# Side-chain substitutions in a minibinder against a Tannerella DUF2442 protein

The surface covered by this binder is built from strands, adjoining loops and nearby helices of a DUF2442 domain-containing protein from Tannerella. The binder, a helical chain of 73 residues, meets it mainly through its second and third helices. All structures and effects on binding described here come from computation, not experiment.

Target sequence: MEKIKEVWFADGRIFVRTDQGRVHSRPLEAFPRLKRATEEQRKAYTIEMRGQALRWKEMDEDIHISSFYEVAEPEPNNEVAMLFMRFPGLKVQDVAQHMGVDESLLEKYLYGIRKPSPKRMEQLRSALRVPEKAM

Starting binder sequence: MLREKLIRAMREFIERADPEDRRMFEEMLEIAESPDVSLDEMEFILRMFEKYGIEDFREVIEELKRELRRERQ

Each design introduces mutations into the template, the best binder so far, and is compared with it. Mutated positions always belong to the binder, and target residues are identified as such.

## 1. Glu41→Ile and Lys51→His

In simulations of the complex, the variant carrying Glu41→Ile and Lys51→His is predicted to bind far less favorably than the template. Both positions lie in helix 3. Ile41 still touches target Met49 but forfeits the salt bridge to target Arg50. His51 hydrogen-bonds to target Asp60 and Asp62 but, being largely uncharged, lacks lysine's salt bridges to them. Lost charge pairing at either site could be responsible.

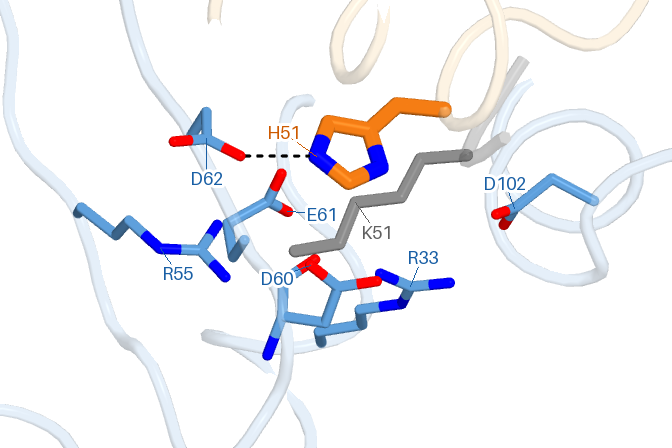
Lys51→His near target Arg55, Asp60 and Asp62, with the old side chain gray, the new one orange and target residues blue. Throughout, dashed lines are the polar contacts of just the one model drawn; some don't hold up in repeat predictions, and the text doesn't count them.

## 2. Asp18→Trp and Asp21→Tyr

Asp18→Trp with Asp21→Tyr makes predicted binding much weaker. Loop position 18 has no steady target contact before or after. In helix 2, Tyr21 merely rests against target Arg114, where aspartate forms a salt bridge. Binder Lys51 also loses its bonds to target Asp60, suggesting that the disturbance spreads.

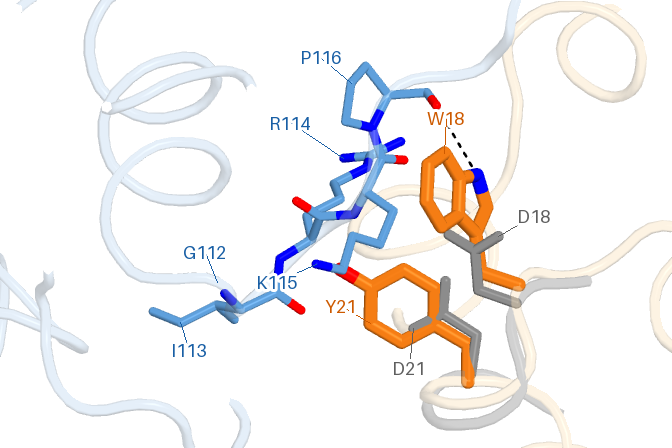
Asp21→Tyr and Asp18→Trp near target Ile113, Arg114 and Lys115, with the old binder superimposed on the new pose.

## 3. Arg47→Gln and Tyr52→Glu

With Arg47→Gln and Tyr52→Glu, the modelled association seems to deteriorate. In helix 3, Gln47 gives up salt bridges to target Glu48 and Asp62 for a hydrogen bond to target Arg55. Glu52 pairs with target Arg114, which tyrosine only grazes, but this gain apparently falls short of compensating.

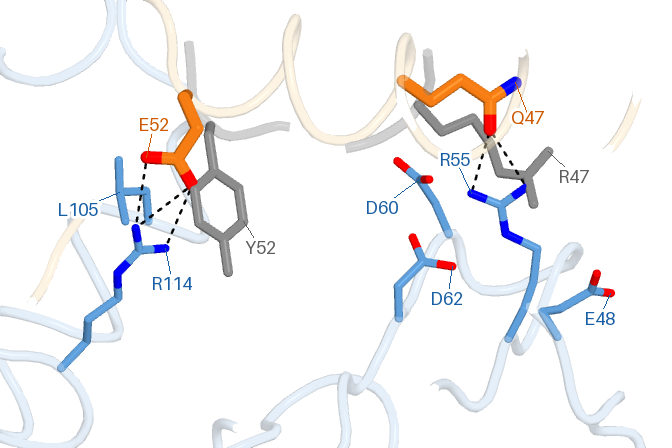
Arg47→Gln and Tyr52→Glu among target Glu48, Arg55, Asp62 and Arg114.

## 4. Arg47→Phe and Lys51→Arg

The Arg47→Phe, Lys51→Arg variant is predicted to bind less favorably than the template. Arg51 preserves the salt bridges to target Asp60 and Asp62 and adds one to target Asp102. Phe47 lies against target Arg55 and Asp62 but cannot pair with an acid, making it the likelier, though unproven, source of the decline.

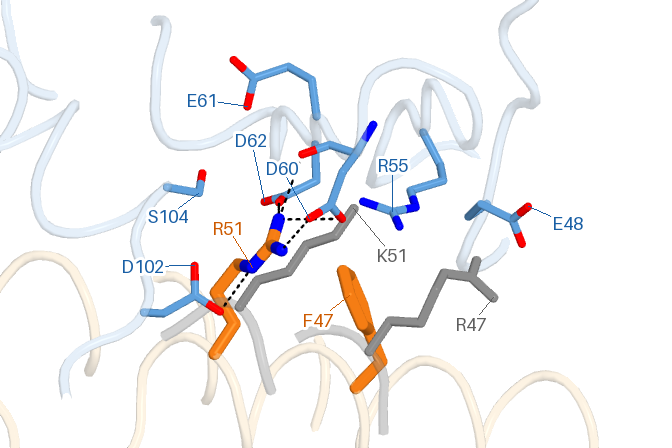
Lys51→Arg and Arg47→Phe among target Glu48, Arg55, Asp60, Asp62 and Asp102.

## 5. Asp21→Glu and Ile31→Arg

Asp21→Glu with Ile31→Arg weakens computed binding. Glu21 retains the salt bridge to target Arg114. In helix 2, Arg31 touches target Met49 and Arg50 as isoleucine does, but brings positive charge beside that arginine, which loses its hydrogen bond to binder Ser34. Repulsion is a plausible explanation.

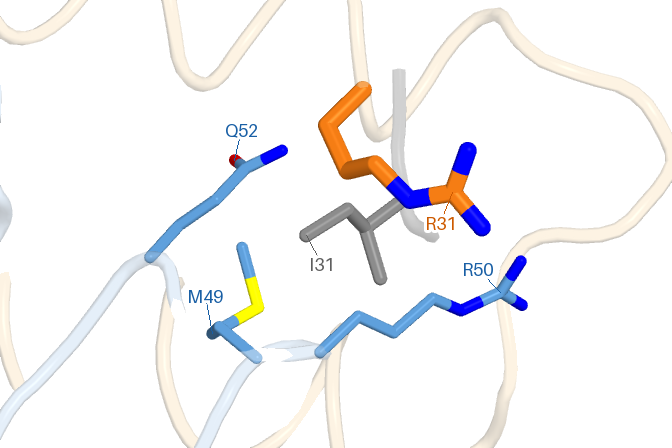
Ile31→Arg beside target Met49, Arg50 and Gln52.

## 6. Glu27→Met and Phe44→Trp

With Glu27→Met and Phe44→Trp, the predicted association seems to hold. Met27, in helix 2, keeps glutamate's contacts with target Met1 and His64. Trp44, in helix 3, covers target Met49, Ala53 and Asp62 like phenylalanine, extends to target Glu48 and His64, and hydrogen-bonds to both acids. These additions bring no net benefit, and the starting binder remains the template.

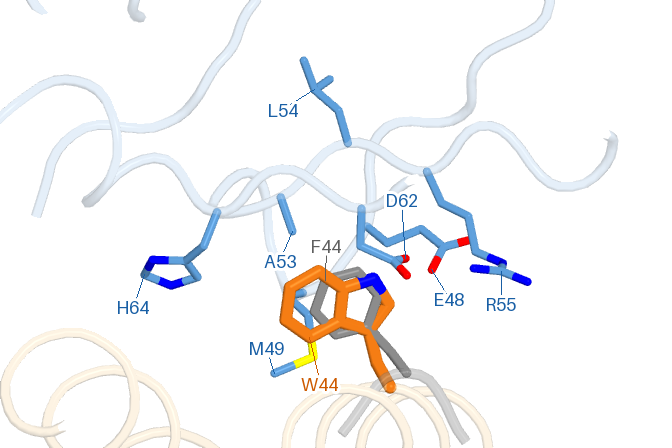
Phe44→Trp among target Glu48, Met49, Ala53, Asp62 and His64.

## 7. Met28→Ser and Lys51→Gln

Simulations predict that the Met28→Ser, Lys51→Gln variant binds far less favorably than the template. Ser28, in helix 2, is too short to maintain methionine's contacts with target Met49 and His64. Neutral Gln51 abandons target Asp60 and Asp62, leaving a backbone hydrogen bond to target Asp102. Nonpolar contact and charge pairing disappear together, so their costs cannot be separated.

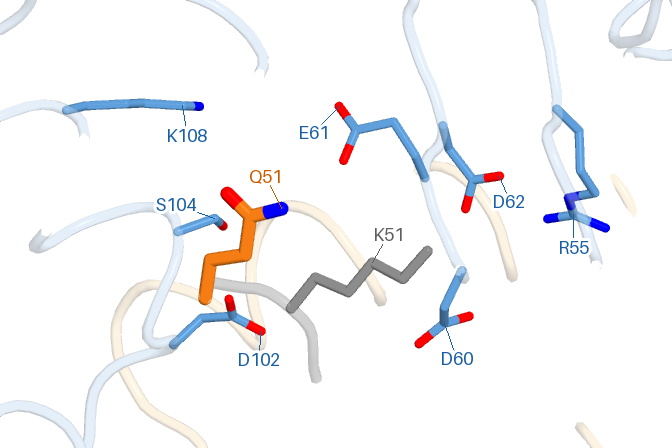
Lys51→Gln near target Asp60, Asp62 and Asp102.

## 8. Ser34→Asp and Glu55→Lys

Ser34→Asp with Glu55→Lys makes predicted binding stronger. In the loop after helix 2, Asp34 replaces serine's hydrogen bond to target Arg50 with a salt bridge, while binder Asp36 relinquishes its own. Position 55, in helix 4, has no steady target contact in either form. A better-placed acid may explain the gain, although a longer-range effect of Lys55 is possible. This design becomes the template.

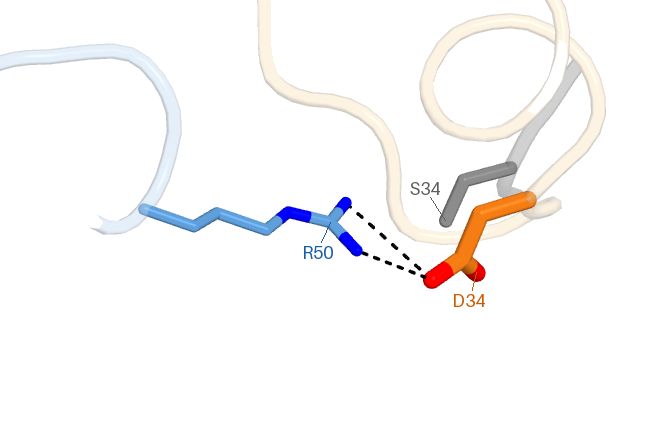
Ser34→Asp beside target Arg50.

## 9. Ile31→Val and Arg47→Ala

With Ile31→Val and Arg47→Ala, the modelled association deteriorates sharply. The shorter Val31 reaches target Met49 but no longer Arg50. Ala47 loses the salt bridges to target Glu48 and Asp62. A new pairing of binder Glu43 with target Arg55 evidently cannot make up for the two truncations.

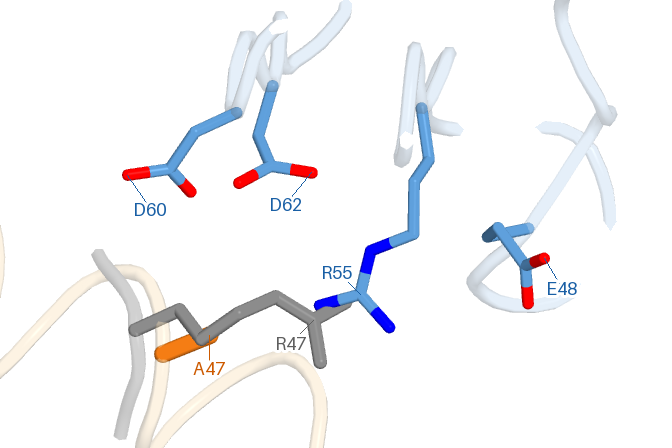
Arg47→Ala near target Glu48, Arg55, Asp60 and Asp62.

## 10. Ile31→Phe and Lys51→Tyr

The Ile31→Phe, Lys51→Tyr variant is expected from simulations to bind much less favorably than the template. Phe31 still meets target Met49 and Arg50, but binder Glu41 and Ile45 lose contact with that methionine, perhaps displaced by the ring. Tyr51 exchanges the salt bridges to target Asp60 and Asp62 for contact with target Asp102 and a hydrogen bond to target Ser104.

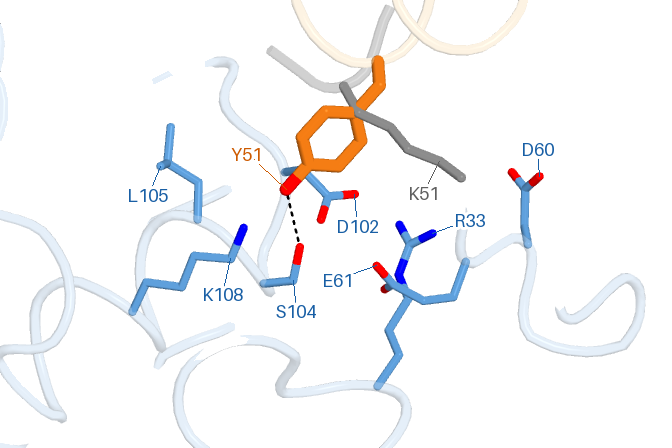
Lys51→Tyr near target Asp60, Asp102 and Ser104.

## 11. Lys51→Tyr and Ile54→Ala

Lys51→Tyr with Ile54→Ala greatly weakens computed binding. Loop position 54 only brushes the target in either form. Tyr51 hydrogen-bonds to target Ser104, Lys108 and the Leu105 backbone, but again leaves target Asp60 and Asp62. Its recurrence alongside a different mutation suggests that neutral contacts here are a poor substitute for lysine's charge pairing.

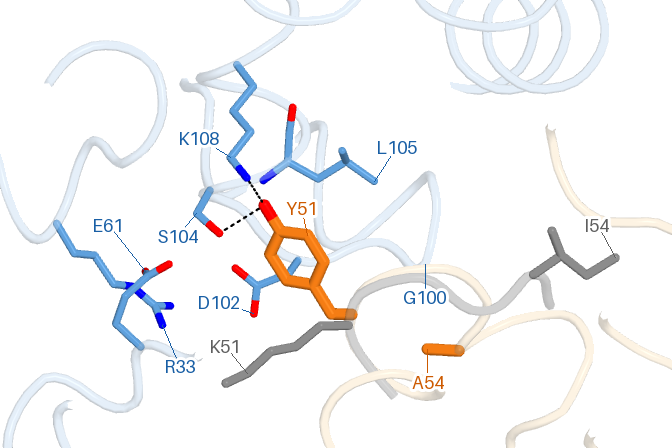
Lys51→Tyr and Ile54→Ala near target Gly100, Asp102, Ser104, Leu105 and Lys108.

## 12. Met28→Ile and Asp34→Ser

With Met28→Ile and Asp34→Ser, the predicted association deteriorates markedly. Ile28 keeps contact with target Met49 and adds target His64. Ser34 reverts to hydrogen bonding with target Arg50, and binder Asp36 resumes its salt bridge there. The reversion may contribute, as may the fit of a branched side chain at 28, but the contacts do not explain so large a decline.

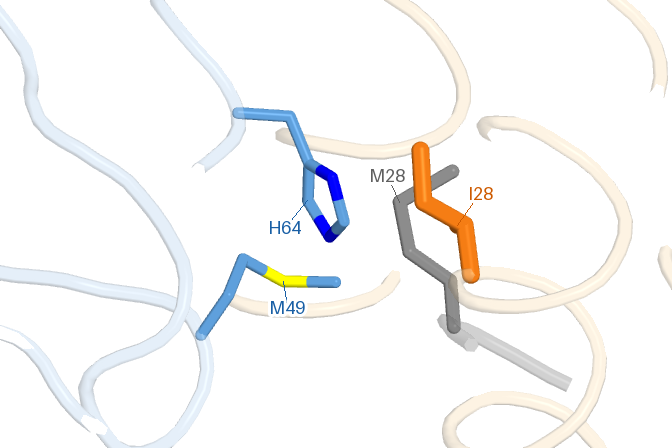
Met28→Ile beside target Met49 and His64.

## 13. Met24→Lys and Asp34→His

In simulations, the Met24→Lys, Asp34→His variant is predicted to bind far less favorably than the template. Lys24, in helix 2, leaves target His64 and pairs with target Glu70, at the price of approaching the like charge of target Arg114. His34 scarcely reaches target Arg50, consistent with an acid suiting this position better.

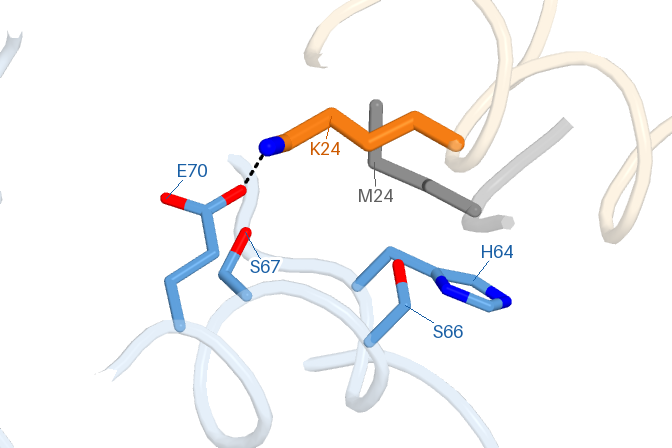
Met24→Lys near target His64, Ser66 and Glu70.

## 14. Glu20→Gln and Glu27→Met

Glu20→Gln with Glu27→Met strengthens predicted binding. In helix 2, Gln20 removes a negative charge beside target Glu70, hydrogen-bonds to it and touches target Arg114. Met27 adds target Tyr69 to its contacts with target Met1 and His64. Since Met27 gives no net gain in design 6, relief of repulsion at 20 is an attractive explanation, though neither mutation is tested alone. Both pass into the new template.

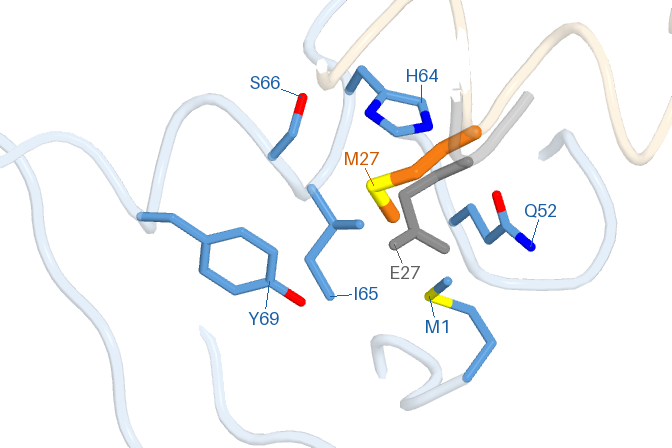
Glu27→Met among target Met1, His64 and Tyr69.

## 15. Asp18→Glu and Gln20→Gly

With Asp18→Glu and Gln20→Gly, the modelled association seems to worsen. In this template Asp18 forms a salt bridge to target Arg114, which the longer Glu18 fails to keep. Gly20 has no side chain to hydrogen-bond with target Glu70 and may also loosen the helix.

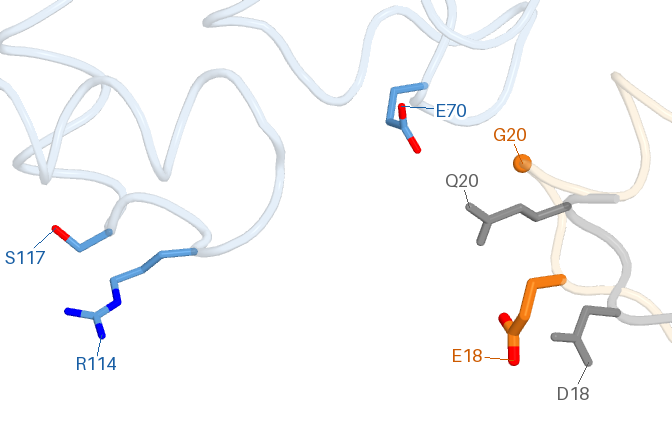
Gln20→Gly and Asp18→Glu near target Glu70, Arg114 and Ser117.

## 16. Met1→Ser and Tyr52→Leu

The Met1→Ser, Tyr52→Leu variant is computed to bind less favorably than the template. The binder's first residue makes no steady target contact either way. Leu52 lacks the hydroxyl with which tyrosine bonds to target Lys108 in this template and only skims target Leu105 and Arg114, making it the more probable cause.

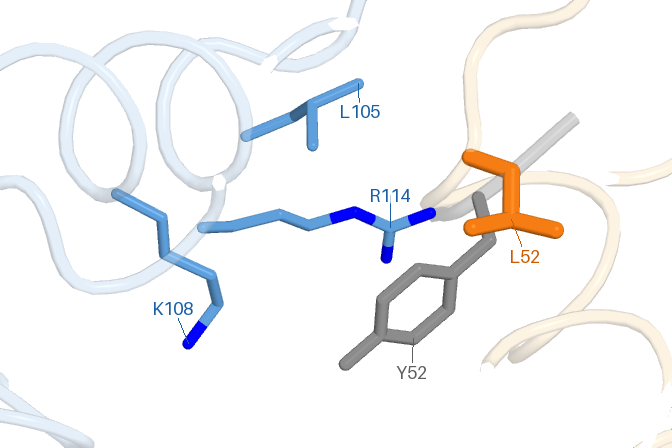
Tyr52→Leu near target Leu105, Lys108 and Arg114.

## 17. Glu41→Phe and Lys51→Glu

Glu41→Phe with Lys51→Glu makes predicted binding much weaker. No reliable bound arrangement emerges, so the new contacts are unknown. In the template's geometry, Phe41 would remove a salt bridge to target Arg50, and Glu51 would set negative charge against target Asp60 and Asp62.

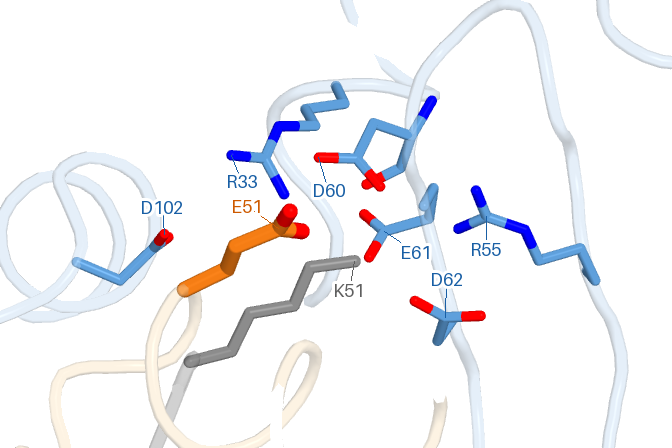
Lys51→Glu near target Arg55, Asp60 and Asp62, with the variant superimposed on the earlier design's pose.

## What the target wants from a binder

Design 14 is the best overall, carrying Glu20→Gln, Glu27→Met, Ser34→Asp and Glu55→Lys. Its interface is confidently modelled, and it is predicted to bind far more favorably than the starting binder.

Final binder sequence: MLREKLIRAMREFIERADPQDRRMFEMMLEIAEDPDVSLDEMEFILRMFEKYGIKDFREVIEELKRELRRERQ

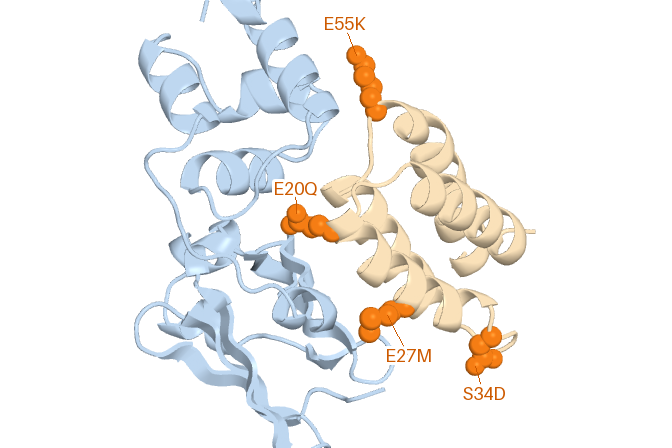
The final complex, with the target pale blue, the binder pale orange and side chains that differ from the start as orange spheres.

Because every design changes two residues, preferences at individual positions remain inferences. The predictions favor a nonpolar core, with binder Met24, Met27, Met28, Ile31, Phe44 and Ile45 covering target Met49, His64 and their neighbors. Around it they favor complementary charges: Arg47 and Lys51 toward target Glu48, Asp60 and Asp62, Asp34 and Glu41 toward target Arg50, and Asp18 and Asp21 toward target Arg114. At the margins, neutral hydrogen-bonding side chains appear suitable, with Gln20 facing target Glu70 and Tyr52 facing target Lys108.

The predictions argue against removing positive charge from binder positions 47 or 51, replacing the acids around target Arg50, and shortening or adding charge to core side chains. Extra contacts from larger aromatic residues bring no predicted gain in the combinations tried.